# Interface mutations in a minibinder against a Peptidase S1 domain-containing protein

The target was a Peptidase S1 domain-containing protein from Eubacteriales.

Target sequence: MIGWGTATLGNPSMKKCAFCKYWYDPTCEMIAPSTAGRWKYKMGVKRPCRLKKNVEMKSSISCSNFECKL

Starting minibinder sequence: GDEDDEAIVERIAREIARAARTGDRRAARRLLRSLDDRLARLLARYFTREAYRLAARAASSSGSSRRRRREILQIALSFWQIARLILRYLEALQ

Structure prediction before any mutation:
Amino acid sequence: MIGWGTATLGNPSMKKCAFCKYWYDPTCEMIAPSTAGRWKYKMGVKRPCRLKKNVEMKSSISCSNFECKL
Amino acid sequence: GDEDDEAIVERIAREIARAARTGDRRAARRLLRSLDDRLARLLARYFTREAYRLAARAASSSGSSRRRRREILQIALSFWQIARLILRYLEALQ
């Protein structure tokens, strides 16, 4: 089941693959602004990560190589 | 040069935002069709960054009315939608 999770701007909770420039989401369809100061992301989605030889990563995974695409 | 690109991006971004605010879909489509891929990517980045900044401003506006914060967030959402429209356009060209 795919639902939406939330993350707070400027908080470590944003350091997820869904917000990472290397995680495949060229039209940014897996994230969106939600309420003031919060963004949402689709949980449970797997997409390739360019830094991990295109191994599929869940949208919610944290990674030390995270670089925010926002 | 890069300085020329920044000026062009800002000018075009203002025109796209104006067209979106007034509901002028024809003007918005003309502007998008005039973009090469490089310029379109710069514009998508511009609107993404502006959406992020406005969403953060809406969160940090202590003392602002609930109406004012909602207005700022609506602008952020509008810019986010413009960024995604440009990205979808670029994806469709591939």

All structures and binding effects described here were computed; none was measured.

## L73K + E91L

The variant L73K + E91L was predicted to be strongly damaging, and the starting design remained the baseline. Both binder residues lie on helix 4. In the baseline, L73 packed against target T35, on a strand, while E91 lay against P26 and T27 in a loop. The variant gave no reliable placement on the target, so its new contacts could not be read. Lysine put a charge where a nonpolar side chain had made contact, which may have contributed, but the two mutations were not separated.

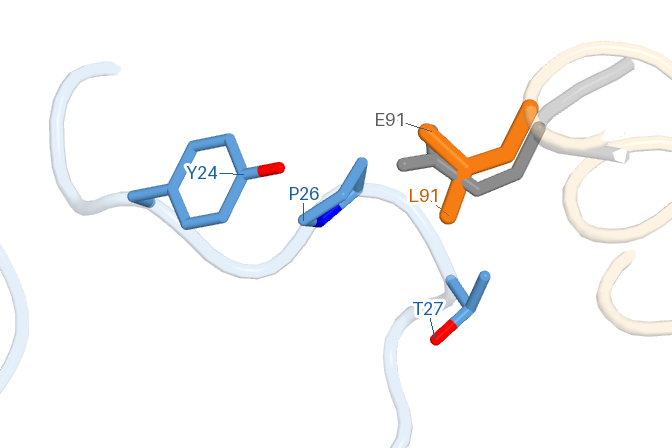
Close-up of E91L with target residues Y24, P26 and T27; the old side chain is gray, the new one orange and the target's residues blue. Each close-up shows one of several predicted models, with close polar atoms joined by dashes; the text counts only contacts that most of the models share.

## L73N + R84E + E91Q

A large predicted loss followed from L73N + R84E + E91Q, and the baseline did not change. All three positions are on helix 4. The baseline R84 side chain hydrogen-bonded to the backbone of target T27 and C28 and packed on C28 and E29. L73 touched T35, and E91 touched P26 and T27. None of these contacts could be confirmed in the variant, whose pose was uncertain. R84E reversed the charge beside the target's acidic E29, so repulsion is a plausible part of the loss.

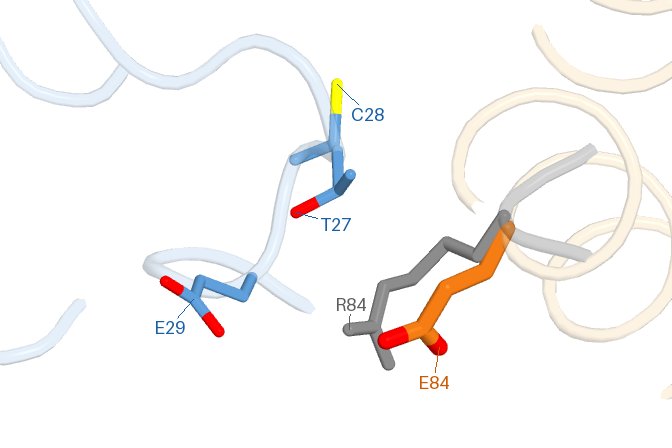
Close-up of R84E, laid onto the earlier design's pose, with target residues T27, C28 and E29.

## Y52W + E91D

Predicted binding was greatly reduced by Y52W + E91D, so neither mutation was kept. On helix 3, baseline Y52 packed against target L9 and L70, both in loops. E91, on helix 4, packed on P26 and T27. The model did not settle on a trustworthy arrangement for the variant. Tryptophan is larger than tyrosine and may have fitted poorly beside L9 and L70, although E91D also changed the interface by shortening an acidic side chain.

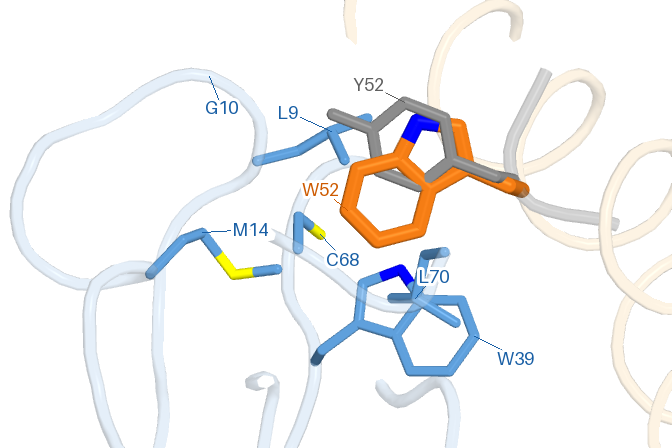
Close-up of Y52W with target residues L9, G10, M14, W39, C68 and L70.

## A20M + L73A + L87A

The variant A20M + L73A + L87A was predicted to be severely damaging, leaving the baseline as it was. A20, on helix 1, had no steady contact with the target. On helix 4, L73 packed on T35 and L87 packed on the loop residues T27 and C28. No dependable bound pose was available for the variant. Alanine offers much less nonpolar surface than leucine, so weaker packing at one or both helix 4 positions is a reasonable inference.

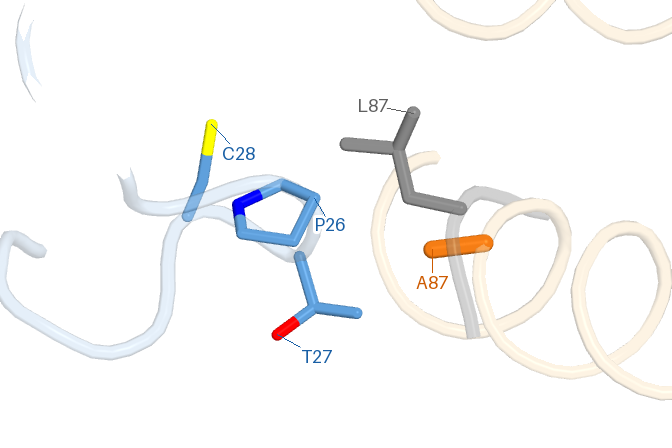
Close-up of L87A, laid onto the earlier design's pose, with target residues P26, T27 and C28.

## R88F + E91N

With R88F + E91N, the modelled interaction became much weaker, and the baseline was retained. These helix 4 residues meet the same target loop: R88 packed on T27, and E91 on P26 and T27. R88F exchanged a charged side chain for an aromatic one, while E91N removed a negative charge. The variant's position on the target was too uncertain to show what replaced the old contacts, and those contacts alone do not explain so large a loss.

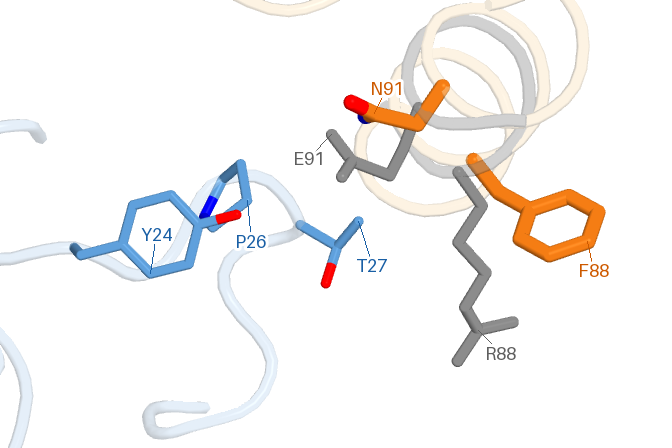
Close-up of R88F and E91N, laid onto the earlier design's pose, with target residues Y24, P26 and T27.

## A59E + L73T + L87M

The combination A59E + L73T + L87M was predicted to be highly unfavorable and was not carried forward. A59, on helix 3, packed on target A36 in a loop. On helix 4, L73 met T35 and L87 met T27 and C28. The variant's contacts remained unresolved. A59E placed a larger, charged side chain where a small nonpolar one had been, a likely source of strain, but L73T and L87M could also have contributed.

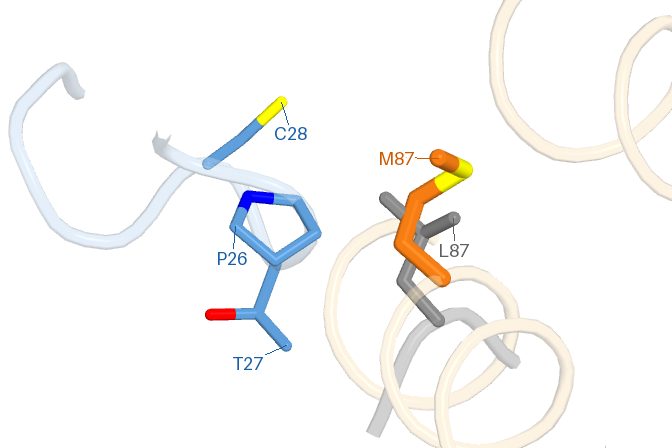
Close-up of L87M with target residues P26, T27 and C28.

## Y52W + A56D + R84M

A large predicted loss accompanied Y52W + A56D + R84M, and the same baseline continued. Helix 3 residues Y52 and A56 both faced target L9, Y52 by firm packing that also included L70 and A56 by only slight contact. On helix 4, R84 hydrogen-bonded to the backbone of T27 and C28 and packed on C28 and E29. The modelled pose of the variant was not credible enough to list new contacts. Methionine cannot replace arginine's charge or its side-chain hydrogen bonds, which may explain part of the result.

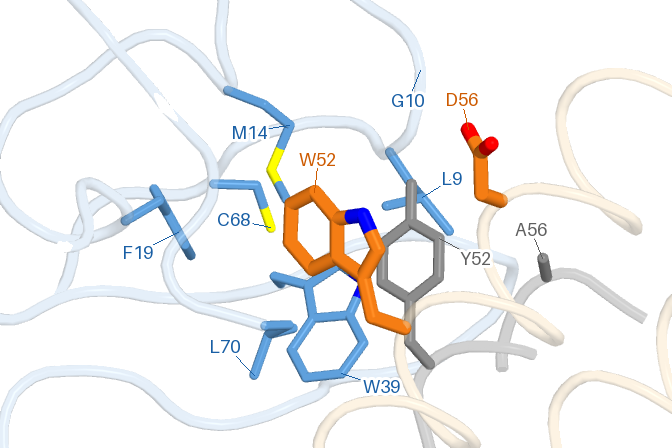
Close-up of Y52W and A56D with target residues L9, G10, M14, F19, W39, C68 and L70.

## A56T + L87E

Predicted binding fell sharply with A56T + L87E, and the baseline stayed in place. A56, on helix 3, had made only marginal contact with target L9, whereas L87, on helix 4, packed on T27 and C28. The variant had no well-defined pose. L87E replaced a nonpolar contact with a charged side chain, so lost packing is a plausible cause, though A56T was not tested separately.

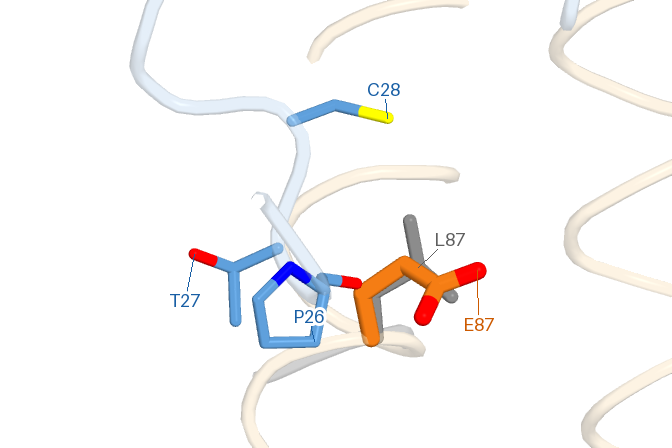
Close-up of L87E, laid onto the earlier design's pose, with target residues P26, T27 and C28.

## A58R + E91R

The variant A58R + E91R was predicted to be very damaging, and both mutations were dropped. A58, on helix 3, lay at the edge of contact with target A36. E91, on helix 4, packed on P26 and T27. Neither region could be mapped confidently in the variant. A58R introduced a much larger, charged side chain and E91R reversed a charge; either change might have disturbed the interface, and the pair does not show which mattered more.

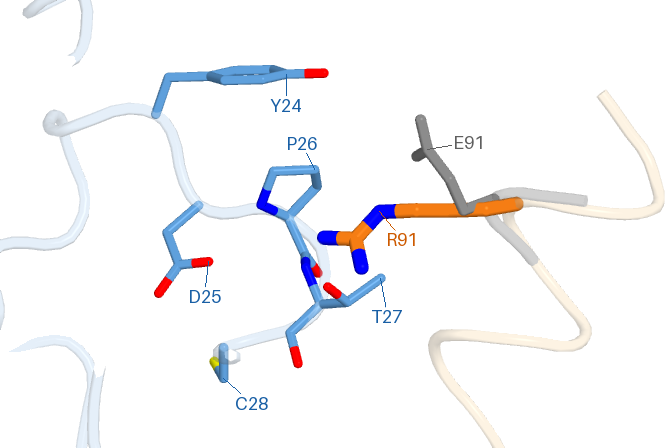
Close-up of E91R, laid onto the earlier design's pose, with target residues Y24, D25, P26, T27 and C28.

## A58T + R84M

For A58T + R84M, a large loss was predicted, with no change of baseline. A58 on helix 3 had only a light contact with target A36. R84 on helix 4 held the loop through side-chain hydrogen bonds to the backbone of T27 and C28, with packing on C28 and E29. The model gave no firm replacement for this network. Loss of arginine's polar, charged group is again a plausible factor, but A58T prevents a clean assignment.

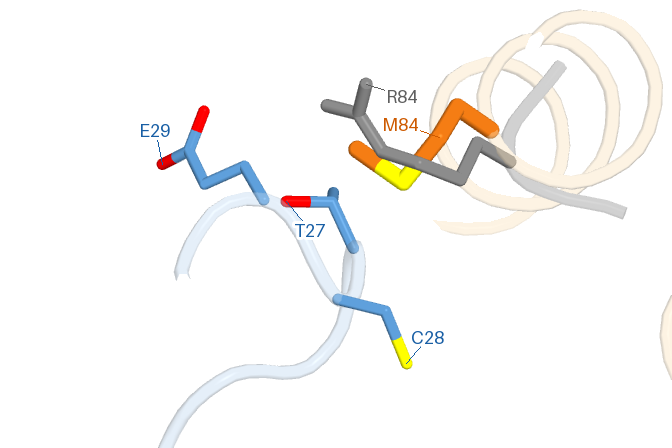
Close-up of R84M with target residues T27, C28 and E29.

## A55E + A56L + R84K

The trio A55E + A56L + R84K was predicted to be strongly damaging, so the starting design was still the baseline. On helix 3, the A55 backbone hydrogen-bonded with the backbone of target G37, and A56 lightly touched L9. On helix 4, R84 bound the T27 and C28 backbone and packed on C28 and E29. These interactions could not be traced reliably in the variant. R84K kept the positive charge, so charge loss cannot explain the result; the larger, acidic side chain of A55E may have been poorly accommodated.

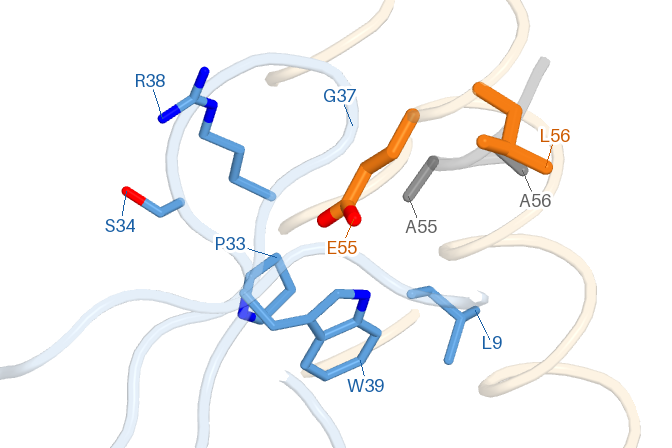
Close-up of A55E and A56L with target residues L9, P33, S34, G37, R38 and W39.

## T48M + A55S

The variant T48M + A55S was predicted to be strongly advantageous and became the new baseline. Both positions are on helix 3. Residue 48 moved from packing on target L70 to packing on C28. S55 kept the backbone-to-backbone hydrogen bond with G37 and added a hydrogen bond and packing to W39, on a strand. Elsewhere, R84 exchanged its hydrogen bonds to the T27 and C28 backbone for a salt bridge with E29, and R88 also gained a salt bridge with E29. Serine's small polar side chain plausibly helped, but the gain belongs to the pair.

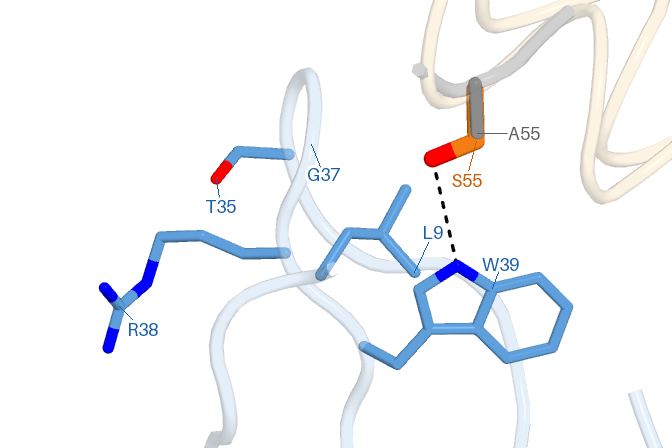
Close-up of A55S with target residues L9, T35, G37, R38 and W39.

## Y52V + L73M + R84Q

A further predicted gain came with Y52V + L73M + R84Q, and all three mutations joined the baseline. On helix 3, V52 kept the contacts with target L9 and L70 and added W39. On helix 4, M73 kept T35 and added A36, while Q84 replaced the salt bridge to E29 with a side-chain hydrogen bond to the C28 backbone. Packing of A59 on A36 and the R88 salt bridge with E29 were lost. The broader nonpolar contacts may have outweighed these losses, but no single mutation can be credited.

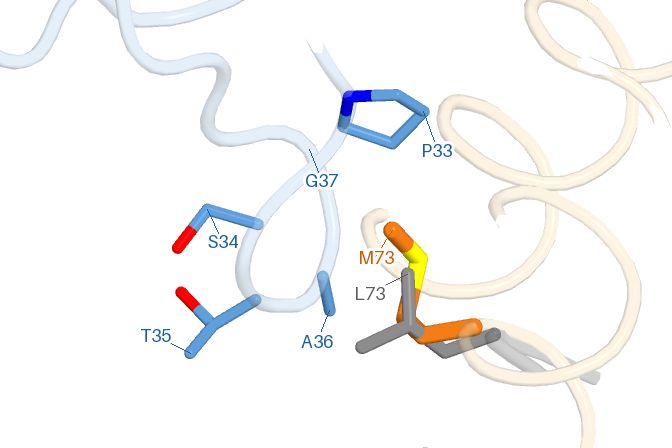
Close-up of L73M with target residues P33, S34, T35, A36 and G37.

## M48W + W80I

Predicted binding was drastically reduced by M48W + W80I, and the updated baseline was kept. W48, on helix 3, retained target C28 and added I31 and L70. On helix 4, however, I80 kept only P33 and W39: packing on C28, I31, A32 and L70 disappeared, as did the hydrogen bond to the I31 backbone. Q84 and R88 gained contacts with E29, including an R88 salt bridge, while V52 lost L9 and E91 lost T27. Isoleucine's smaller side chain, which cannot form that hydrogen bond, probably left a gap that the new contacts did not repay.

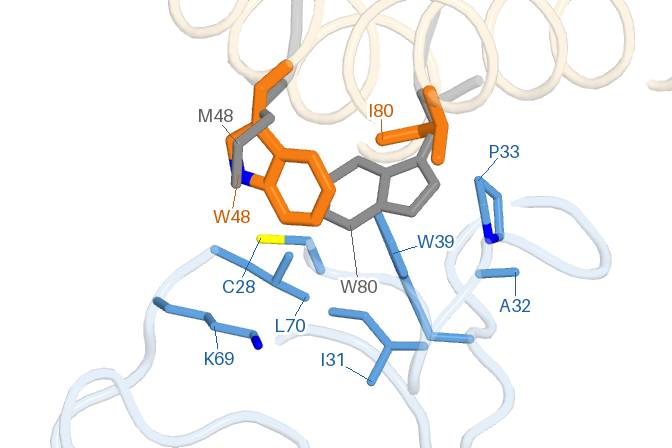
Close-up of M48W and W80I with target residues C28, I31, A32, P33, W39, K69 and L70.

## A56W + A58F + Q84K

The modelled interaction was weaker with A56W + A58F + Q84K, so the baseline was unchanged. On helix 3, W56 packed on target L9 and G10, but F58 only grazed A36, where A58 had packed. On helix 4, K84 lost the hydrogen bond to the C28 backbone and instead packed on C28 and E29; R88 gained a salt bridge with E29. The lost hydrogen bond may have mattered, yet the contacts were mixed and do not fully explain the loss.

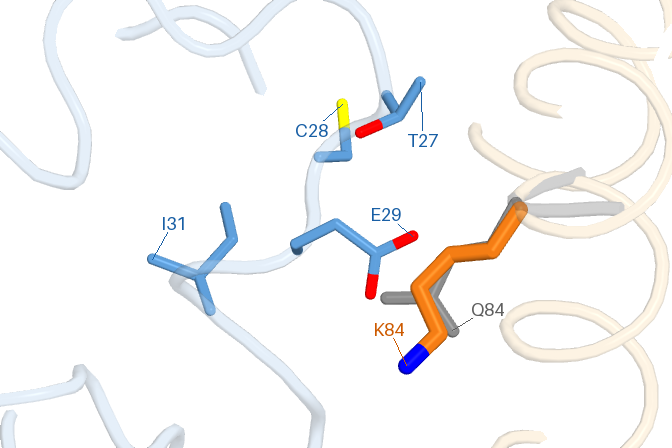
Close-up of Q84K with target residues T27, C28, E29 and I31.

## A59G + L77R + R88A

The variant A59G + L77R + R88A was predicted to be tolerated, with binding essentially unchanged, and it did not replace the baseline. G59, on helix 3, preserved the faint contact with target A36 and G37. On helix 4, R77 gained packing on P33 and a side-chain hydrogen bond to the S34 backbone, while A88 nearly lost contact with T27. The S55 side-chain hydrogen bond to the G37 backbone also disappeared. These gains and losses may have offset one another.

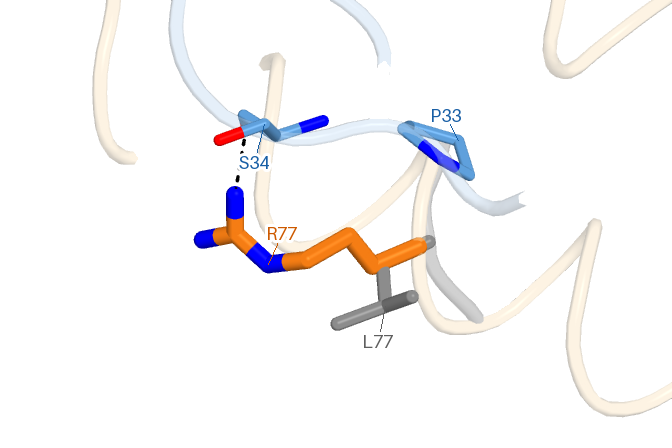
Close-up of L77R with target residues P33 and S34.

## Overall best design

The best predicted design was the one carrying T48M + Y52V + A55S + L73M + R84Q, with a large predicted gain over the starting sequence.

Final minibinder sequence: GDEDDEAIVERIAREIARAARTGDRRAARRLLRSLDDRLARLLARYFMREAVRLSARAASSSGSSRRRRREIMQIALSFWQIAQLILRYLEALQ

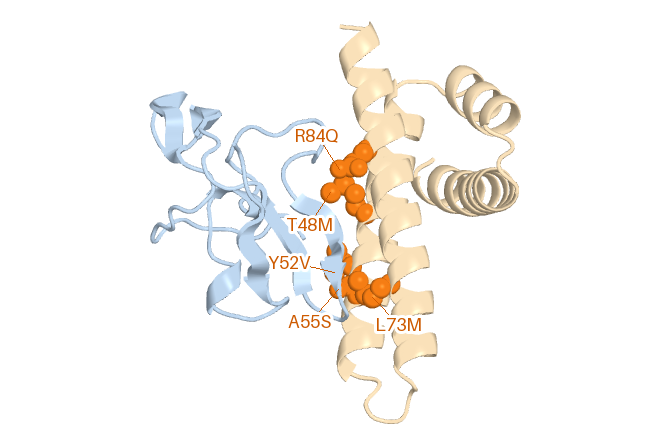
The whole final complex, with the target pale blue, the binder pale orange and the side chains that differ from the start shown as orange spheres.

## What this target favors in a binder

The predictions favor a broad nonpolar contact centered on W80, which reached target C28, I31, A32, P33, W39 and L70 and also hydrogen-bonded to the I31 backbone. Its one replacement, isoleucine, came with M48W in a strongly damaging variant. Around it, M48, V52 and M73 suit the model as nonpolar side chains. At position 52, tryptophan appeared only in damaging variants; at 73, lysine, asparagine, alanine and threonine did so too.

Position 55 favors a small side chain, with serine adding polar contacts near G37 and W39; glutamate appeared in a damaging combination. Position 84 favors glutamine in the improved setting, while arginine served the earlier baselines. Glutamate, methionine and lysine there accompanied losses, so positive charge alone was not enough.

Near P26, T27 and C28, the safest predicted choice is to keep L87 and E91, since every tested replacement came in a damaging combination. R88 seems more flexible: alanine was tolerated in one combination, although phenylalanine accompanied a large loss. Large or charged side chains at 56, 58 and 59 are best avoided, while glycine at 59 was tolerated. Because every variant combined mutations, these preferences remain provisional.